Student: How does a nanobody grip a surface rich in polar and charged side chains, which water already serves well? That is the problem at this largely helical site on a YjgF-like protein from Saccharomycetales.

The target sequence: MSAKRSNSTITPVRTSQAPPPAASYSQAIKVNGFIYVSGQIPYTPDNKPLPEGATLAEQAEQVIQNVSNILEASNSSLNHIVKANIFLTDMQAQFGEFNQVYAKYFSEHKPARSCVAVKELPLGVPLEMEVVAVERDDTKL

The starting nanobody: QLQLVESGGGLVQAGGSMRLSCAASRNISTFRVGWHRQAPGKQRELVAKILTVSTIYADSVKGRFTISRDNTKNTVYLQMNSLKVEDTAVYYCAAFDLKSGESYWGQGTQVTVSS

Co-folded model of the target and the binder:
């Protein structure tokens, strides 16, 4: 029998616990045990921005919660992230505060990370985060 | 791993107030926390939960109940005002670990509202 890999099944992920897609994309895609999570912004699951005056830390908390909820719907978790990409609109003003929140979640599990500044993000938000994760290993059940 | 212990329940007259507490056995700052309740013969329902900068309340308790947390004490509270007989239920503290994706529940505390 050939060792050739079979065609991969591509499965979109959808949850009401994170902001719905605003355009032609999925919240996440599962393929070959990997989960690719679309860039998350600091909007609530009912697709509203945080209240005026929300700090960058509060916005980072919302972004991480959105990622967590999508990963939970993907049979995964924040502890299964392998790569995180963070986009900020003002590195000097934002990185320290962002990084304090990030460290609360990732100081033990430390995925590969990129953090870059961009000119602007959708809807004028100050930060966006996308991740790649692996699906849970259920063998310990 | 995480133990949640509710306290503060009991008997109260309609129109009264009561404050429930939920003590966590360790730091829960990275957890989503909330309260649920189960009345006799009914399914468990969400009462309130804390998101980052907002809270979600069941329609039946809006304006009467307030959820809060004190991360320095690893404690979640539910302040219940203007209590009604319909609020009689076992109240459960719940915590969801955003890092692992695991959920934890307390054993529950009985709240009985008499007319």
């Amino acid at each position: 029998m050939s060792a050739k890999r079979s065609n991969s099944t591509i499965t979109p992920v959808r949850t009401s616990q994170a902001p719905p897609p605003a355009a032609s994309y999925s919240q996440a895609i599962k393929v070959n045990g990997f989960i690719y999570v679309s860039g998350q912004i600091p909007y609530t699951p009912d697709n509203k921005p945080l209240p005026e005056g929300a700090t960058l830390a509060e916005q980072a908390e919302q972004v991480i919660q959105n990622v967590s909820n999508i990963l939970e719907a993907s049979n995964s978790s924040l502890n299964h992230i392998v790569k995180a990409n963070i986009f900020l609109t003002d590195m000097q003003a934002q990185f320290g505060e962002f990084n304090q929140v990030y460290a609360k979640y990732f100081s033990e599990h430390k995925p590969a990370r990129s953090c870059v500044a961009v000119k602007e993000l959708p809807l004028g938000v100050p930060l966006e985060m996308e991740v790649v994760a692996v699906e849970r290993d259920d063998t310990k059940l | 791993q995480l133990q949640l212990v509710e306290s503060g329940g009991g008997l109260v007259q309609a129109g009264g107030s009561m404050r429930l507490s939920c003590a966590a056995s360790r730091n829960i700052s990275t957890f989503r926390v909330g309260w649920h309740r189960q009345a006799p013969g009914k399914q468990r329902e969400l009462v309130a939960k804390i998101l980052t900068v907002s809270t979600i309340y069941a329609d039946s308790v809006k304006g009467r109940f307030t959820i809060s947390r004190d991360n320095t004490k690893n404690t979640v509270y539910l302040q219940m005002n203007s209590l009604k007989v319909e609020d009689t239920a076992v109240y459960y503290c719940a915590a969801f670990d955003l890092k692992s994706g695991e959920s934890y529940w307390g054993q529950g505390t009985q709240v009985t509202v008499s007319s």

Tutor: Burying a polar group generally calls for a partner to replace the water it loses. None of these binders has been made or assayed, so all structures and outcomes are predictions. Numbering runs sequentially along each chain, and swaps are always in the nanobody.

Student: What comes of T30→S in CDR1 with S100→D in CDR3?

Tutor: The pair ranks lower than the start, which remains the working design. T30 rests against target K104 and Y105, and S100's backbone hydrogen-bonds to target R136. The variant cannot be placed reliably, so its contacts are unknown.

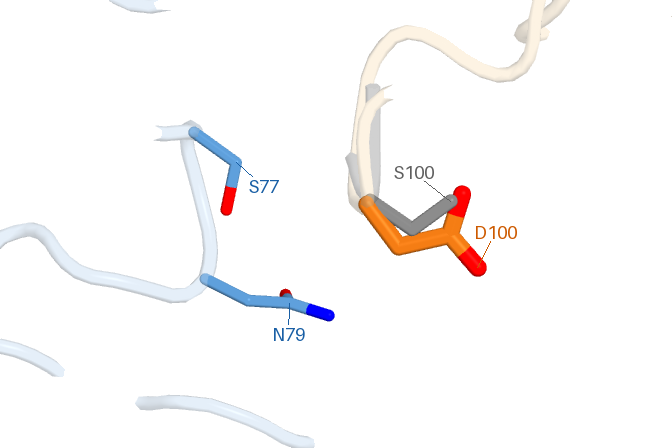
S100→D near target S77 and N79, with the old side chain gray, the new one orange and target residues blue. In every panel, a dashed line is a polar contact in that particular model; the text counts only contacts that most of the models share.

Student: And L51→H in CDR2, with L98→M and K99→F in CDR3?

Tutor: That ranks far lower. L51 only grazes target Q65, but L98 contacts target S68 and Y105, while K99's backbone bonds to target S77, L78 and N79. Disturbing that stretch may be costly, though no dependable pose emerges to show it.

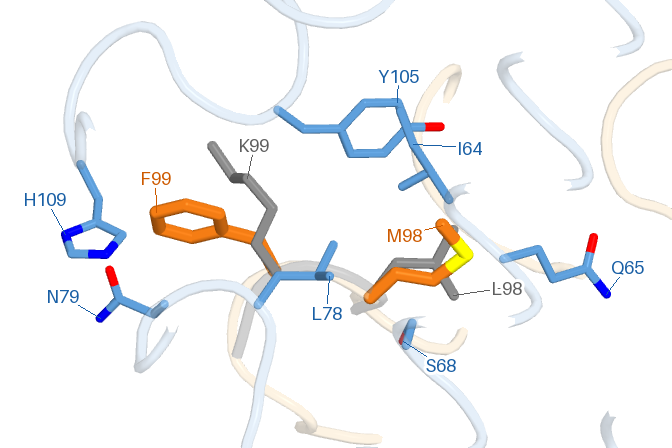
K99→F and L98→M among target S68, L78, N79 and Y105.

Student: What about K49→R and V53→K in CDR2, plus L98→T?

Tutor: It ranks lower. K49 brushes target Q17, and V53 lies against target L50 and E58. Threonine might lose L98's reach to target Y105, but the new arrangement is too uncertain to tell.

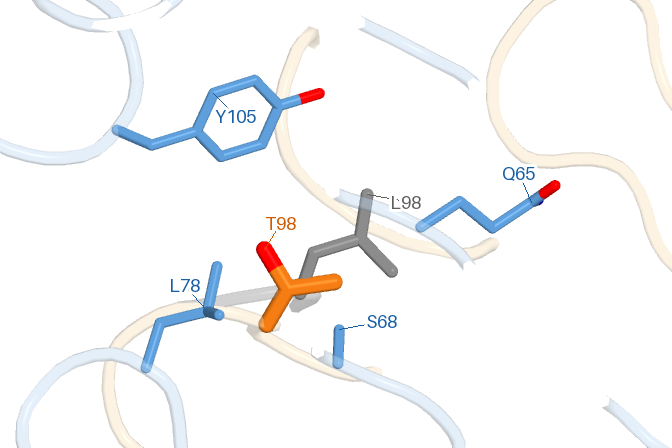
L98→T beside target Q65, S68, L78 and Y105.

Student: Suppose we take V53→H, L98→S and S100→Q?

Tutor: The design ranks far lower. Two nonpolar side chains that lean on the target turn polar, and the residue bonded to target R136 grows. Without a trustworthy pose, the cause stays open.

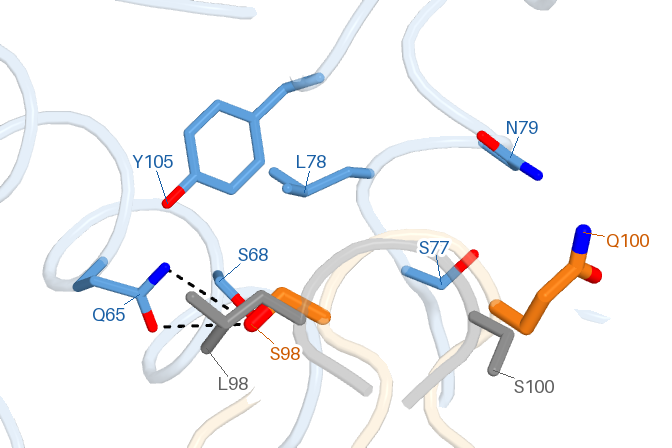
L98→S and S100→Q near target S68, S77, N79 and Y105.

Student: How do T52→Q and V53→F in CDR2 fare with F96→H in CDR3?

Tutor: They rank about level, so we keep the start. Q52 retains threonine's contacts with target E61 and Q65 and adds a hydrogen bond to target E58's backbone. F53 additionally reaches target P51, and H96 hydrogen-bonds to target E72, where phenylalanine only packed. Extra contacts need not improve a design.

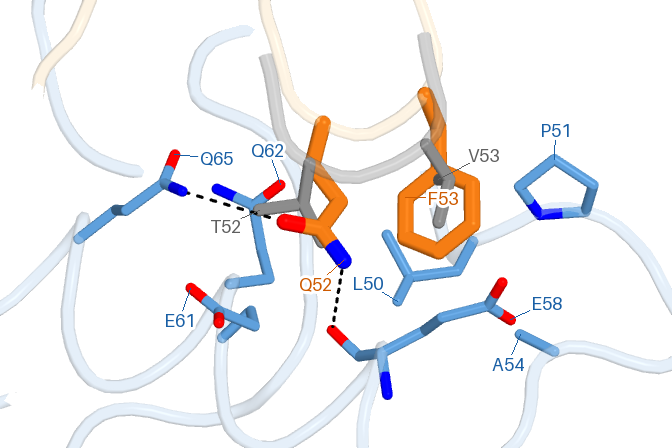
V53→F and T52→Q with target L50, P51, E58, E61 and Q65.

Student: What of L51→Y, F96→Y and S100→T?

Tutor: This step ranks far higher and becomes the working design. Where leucine hardly met the target, Y51 lies against target Q65 and N69 and hydrogen-bonds to the latter. Tyrosine plausibly suits these amides by offering both a flat face and a hydroxyl. Y96 still rests on target E72, while T100 gives up the backbone bond to target R136.

Elsewhere, T52 gains a hydrogen bond to target E61 and L98 pairs backbones with target L78, while V53 leaves target L50 and L98 leaves target Y105. Y51 looks the likeliest contributor, but the three swaps arrive together.

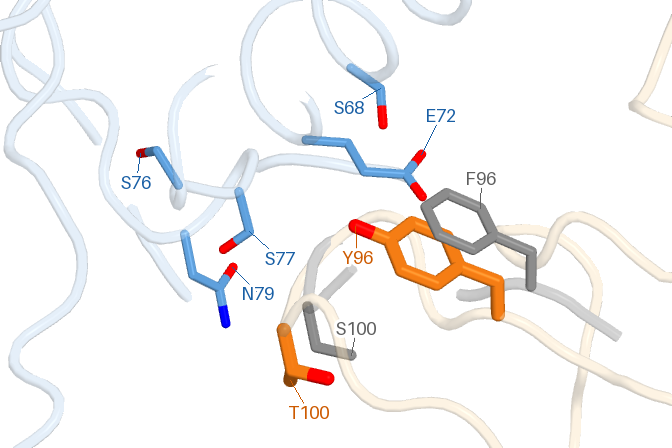
S100→T and F96→Y near target S68, E72, S77 and N79.

Student: From there, what do S29→N in CDR1 and Y51→F and S54→K in CDR2 do?

Tutor: They rank far lower. N29, like serine, just skims target K104 and Y105. F51 keeps target Q65 but, lacking the hydroxyl, loses target N69. K54 trades serine's hydrogen bond to target Q65 for contact with target T44 and a salt bridge to target D46, and T52 loses its bond to target E61. The lost hydrogen bonds seem to outweigh the new bridge.

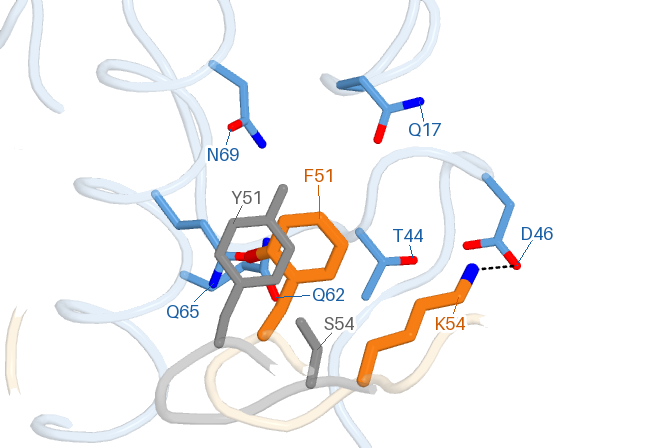
Y51→F and S54→K with target T44, D46, Q65 and N69.

Student: And T30→Q with K99→H?

Tutor: The result ranks far lower. In the working design, T30 and K99 both touch target Y105, and K99 adds backbone bonds and a salt bridge to target E108. Histidine is shorter and mostly neutral, so it may substitute poorly, but the variant's placement is unresolved.

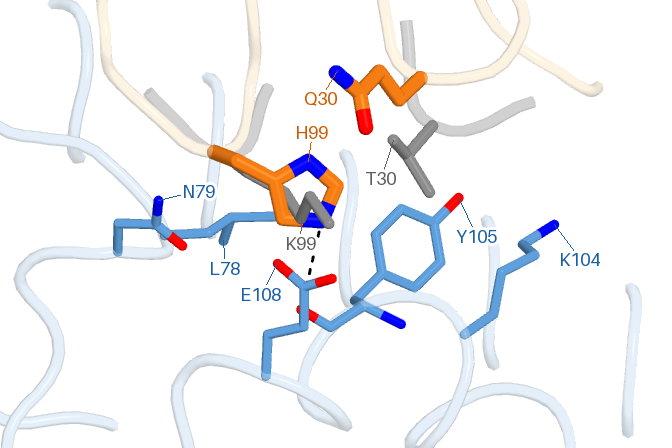
K99→H and T30→Q near target N79, K104, Y105 and E108.

Student: How about T30→D and Y51→R?

Tutor: Far lower in rank, too. Both put charge where neutral residues fit, T30 against target K104 and Y105, and Y51 against target Q65 and N69. Burying those charges could be expensive, though there is no reliable complex to inspect.

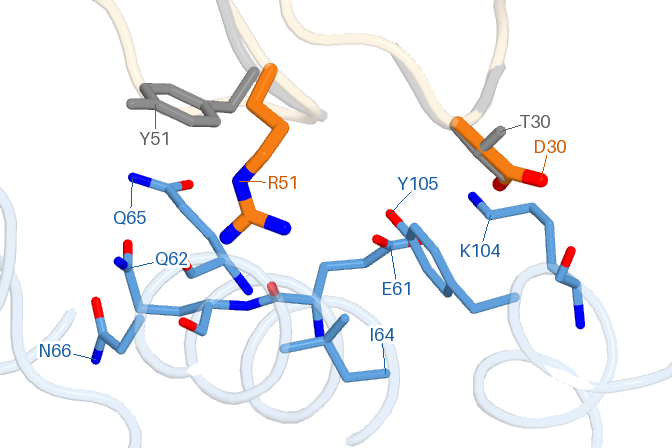
Y51→R and T30→D laid onto the earlier design's pose, near target E61, Q65, K104 and Y105.

Student: What happens with S29→G and, in CDR3, G101→L?

Tutor: That pair ranks far lower. S29 scarcely meets the target, whereas G101's backbone bonds to target R136. Glycine permits backbone shapes that leucine resists, a possible explanation that the uncertain structure cannot confirm.

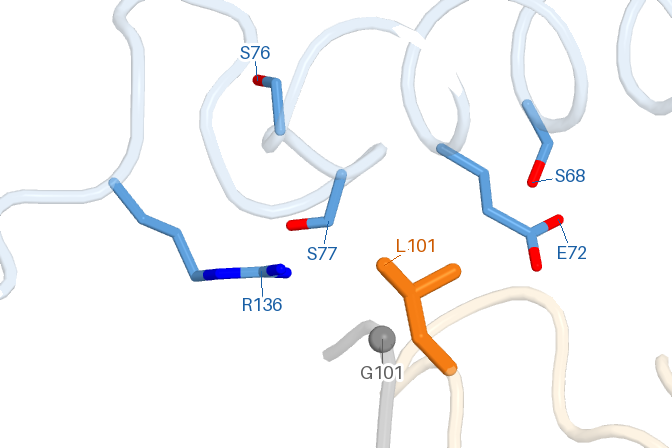
G101→L beside target E72, S76, S77 and R136.

Student: And T52→V and I56→L in CDR2, with Y96→F?

Tutor: They rank lower. V52 still touches target E61 but cannot make threonine's hydrogen bonds to target E61 and Y105. Position 56 loses a faint contact with target Q17, and F96 stays on target E72. Since valine nearly matches threonine's shape, the missing hydroxyl at 52 is a reasonable suspect.

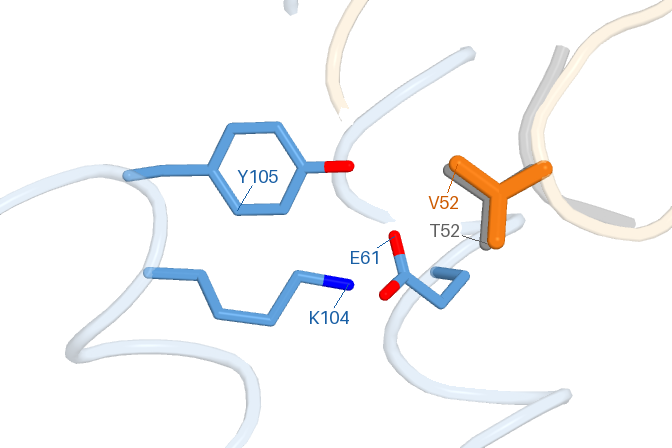
T52→V with target E61, K104 and Y105.

Student: What do S29→Q and T30→W bring?

Tutor: The rank is essentially unchanged, and neither is kept. Q29 settles against target K104 and W30 against target Y105, dividing what T30 covered alone. K99 gains a hydrogen bond to target K104's backbone but loses its bridge to target E108.

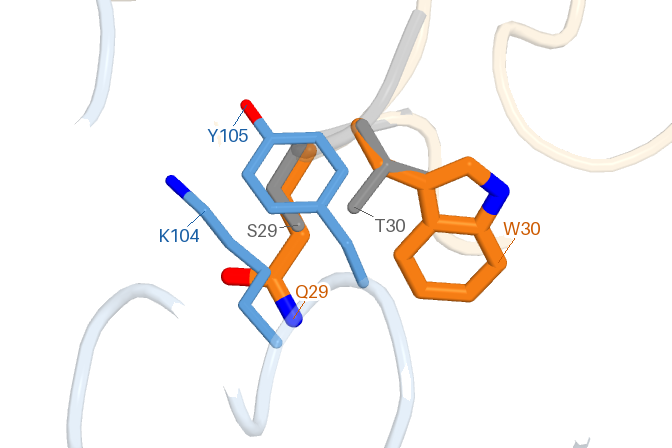
T30→W and S29→Q beside target K104 and Y105.

Student: And I56→Y with L98→Q?

Tutor: This ranks higher, and both swaps enter the working design. Q98 keeps leucine's packing against target S68 and its backbone pairing with target L78, and adds a hydrogen bond to that serine. Y56 has no lasting target contact, and K99's bridge to target E108 goes. I would infer that glutamine helps by combining reach with a polar tip, though Y56 could contribute indirectly.

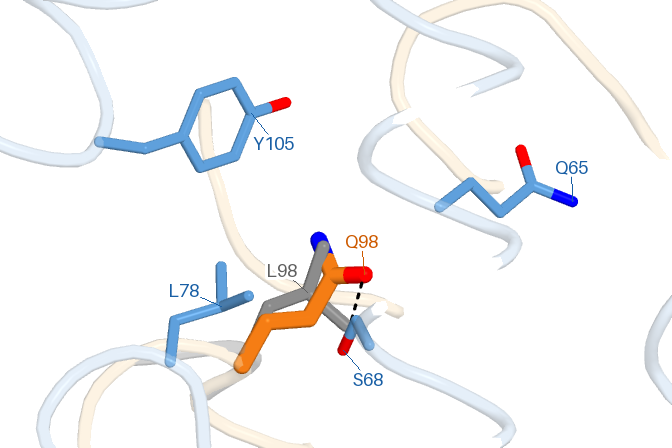
L98→Q among target Q65, S68, L78 and Y105.

Student: What follows from T30→E, T52→W and V53→T?

Tutor: A far lower rank. T30 sits on target K104 and Y105, T52 between target E61 and Y105, and V53 against target E58 and E61. Tryptophan may be too bulky at 52, but no convincing pose is available to separate the effects.

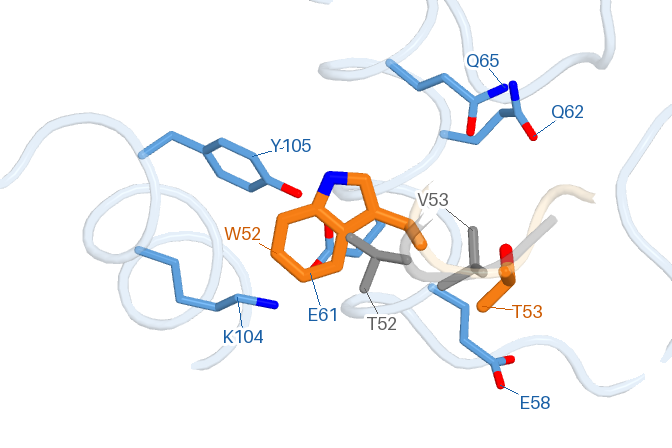
V53→T and T52→W laid onto the earlier design's pose, near target E58, E61, Q65 and Y105.

Student: How does V53→I do with G101→E?

Tutor: It ranks far lower, with no clear placement on the target. Isoleucine only modestly enlarges the side chain facing target E58 and E61. Suspicion falls more on replacing the glycine bonded to target R136, although that swap again has company.

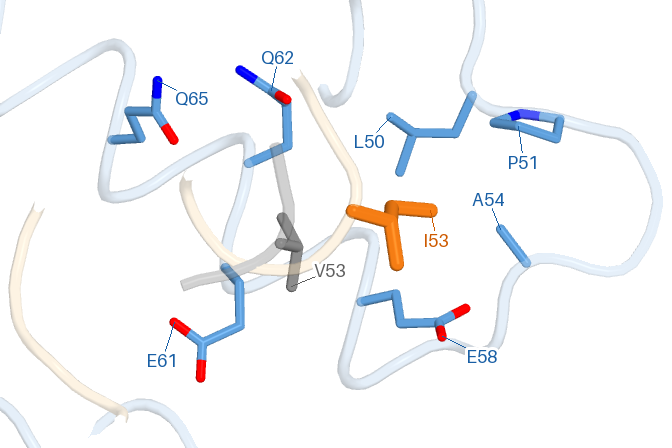
V53→I near target L50, E58, E61 and Q62.

Student: And Y51→W, S54→R and T100→S?

Tutor: These rank lower. W51 packs against and hydrogen-bonds to target Q65 but loses target N69. R54 exchanges serine's bond to target Q65 for contact with target P45. Position 100 stays marginal, and K99 gains a backbone bond to target N79, apparently too little compensation.

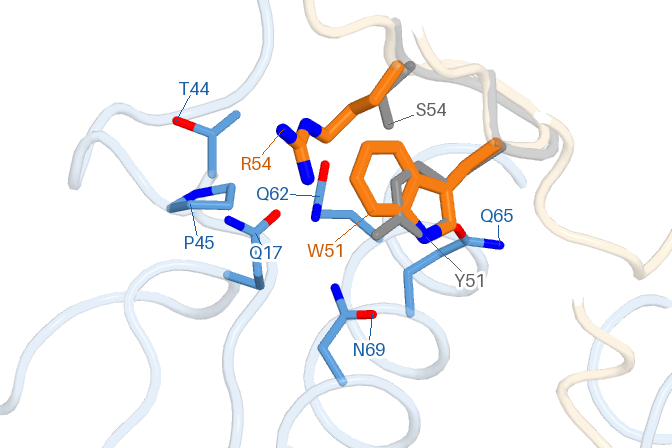
Y51→W and S54→R with target P45, Q65 and N69.

Student: Which design comes out best overall?

Tutor: The one carrying L51→Y, I56→Y, F96→Y, L98→Q and S100→T. It ranks far higher than the start, with moderate confidence in its predicted interface.

Its sequence: QLQLVESGGGLVQAGGSMRLSCAASRNISTFRVGWHRQAPGKQRELVAKIYTVSTYYADSVKGRFTISRDNTKNTVYLQMNSLKVEDTAVYYCAAYDQKTGESYWGQGTQVTVSS

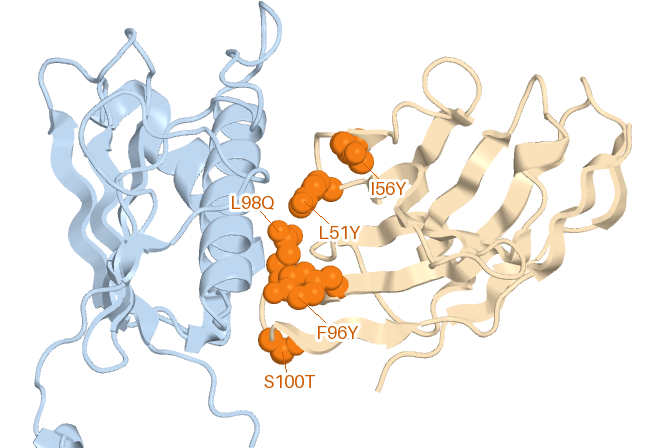
The whole final complex, with the target pale blue, the binder pale orange and side chains that differ from the start as orange spheres.

Student: So what does this target want from a binder?

Tutor: The predictions favor neutral side chains that both pack and hydrogen-bond: tyrosine at 51 for target Q65 and N69, threonine at 52 for target E61 and Y105, and glutamine at 98 for target S68. Around them, small S54 bonds to target Q65, V53 covers target E58 and E61, and T30 meets target K104 and Y105. K49 bonds to target Q17, while target E72 takes aromatic Y96 and a salt bridge from R32. Keeping K99 and G101 is also favored, with their backbones holding target S77, N79 and R136.

The predictions disfavor designs that add charge at 30, 51 or 54, strip the hydroxyl from 51 or 52, or replace K99 or G101. Every step combines swaps, so each of these preferences remains an inference.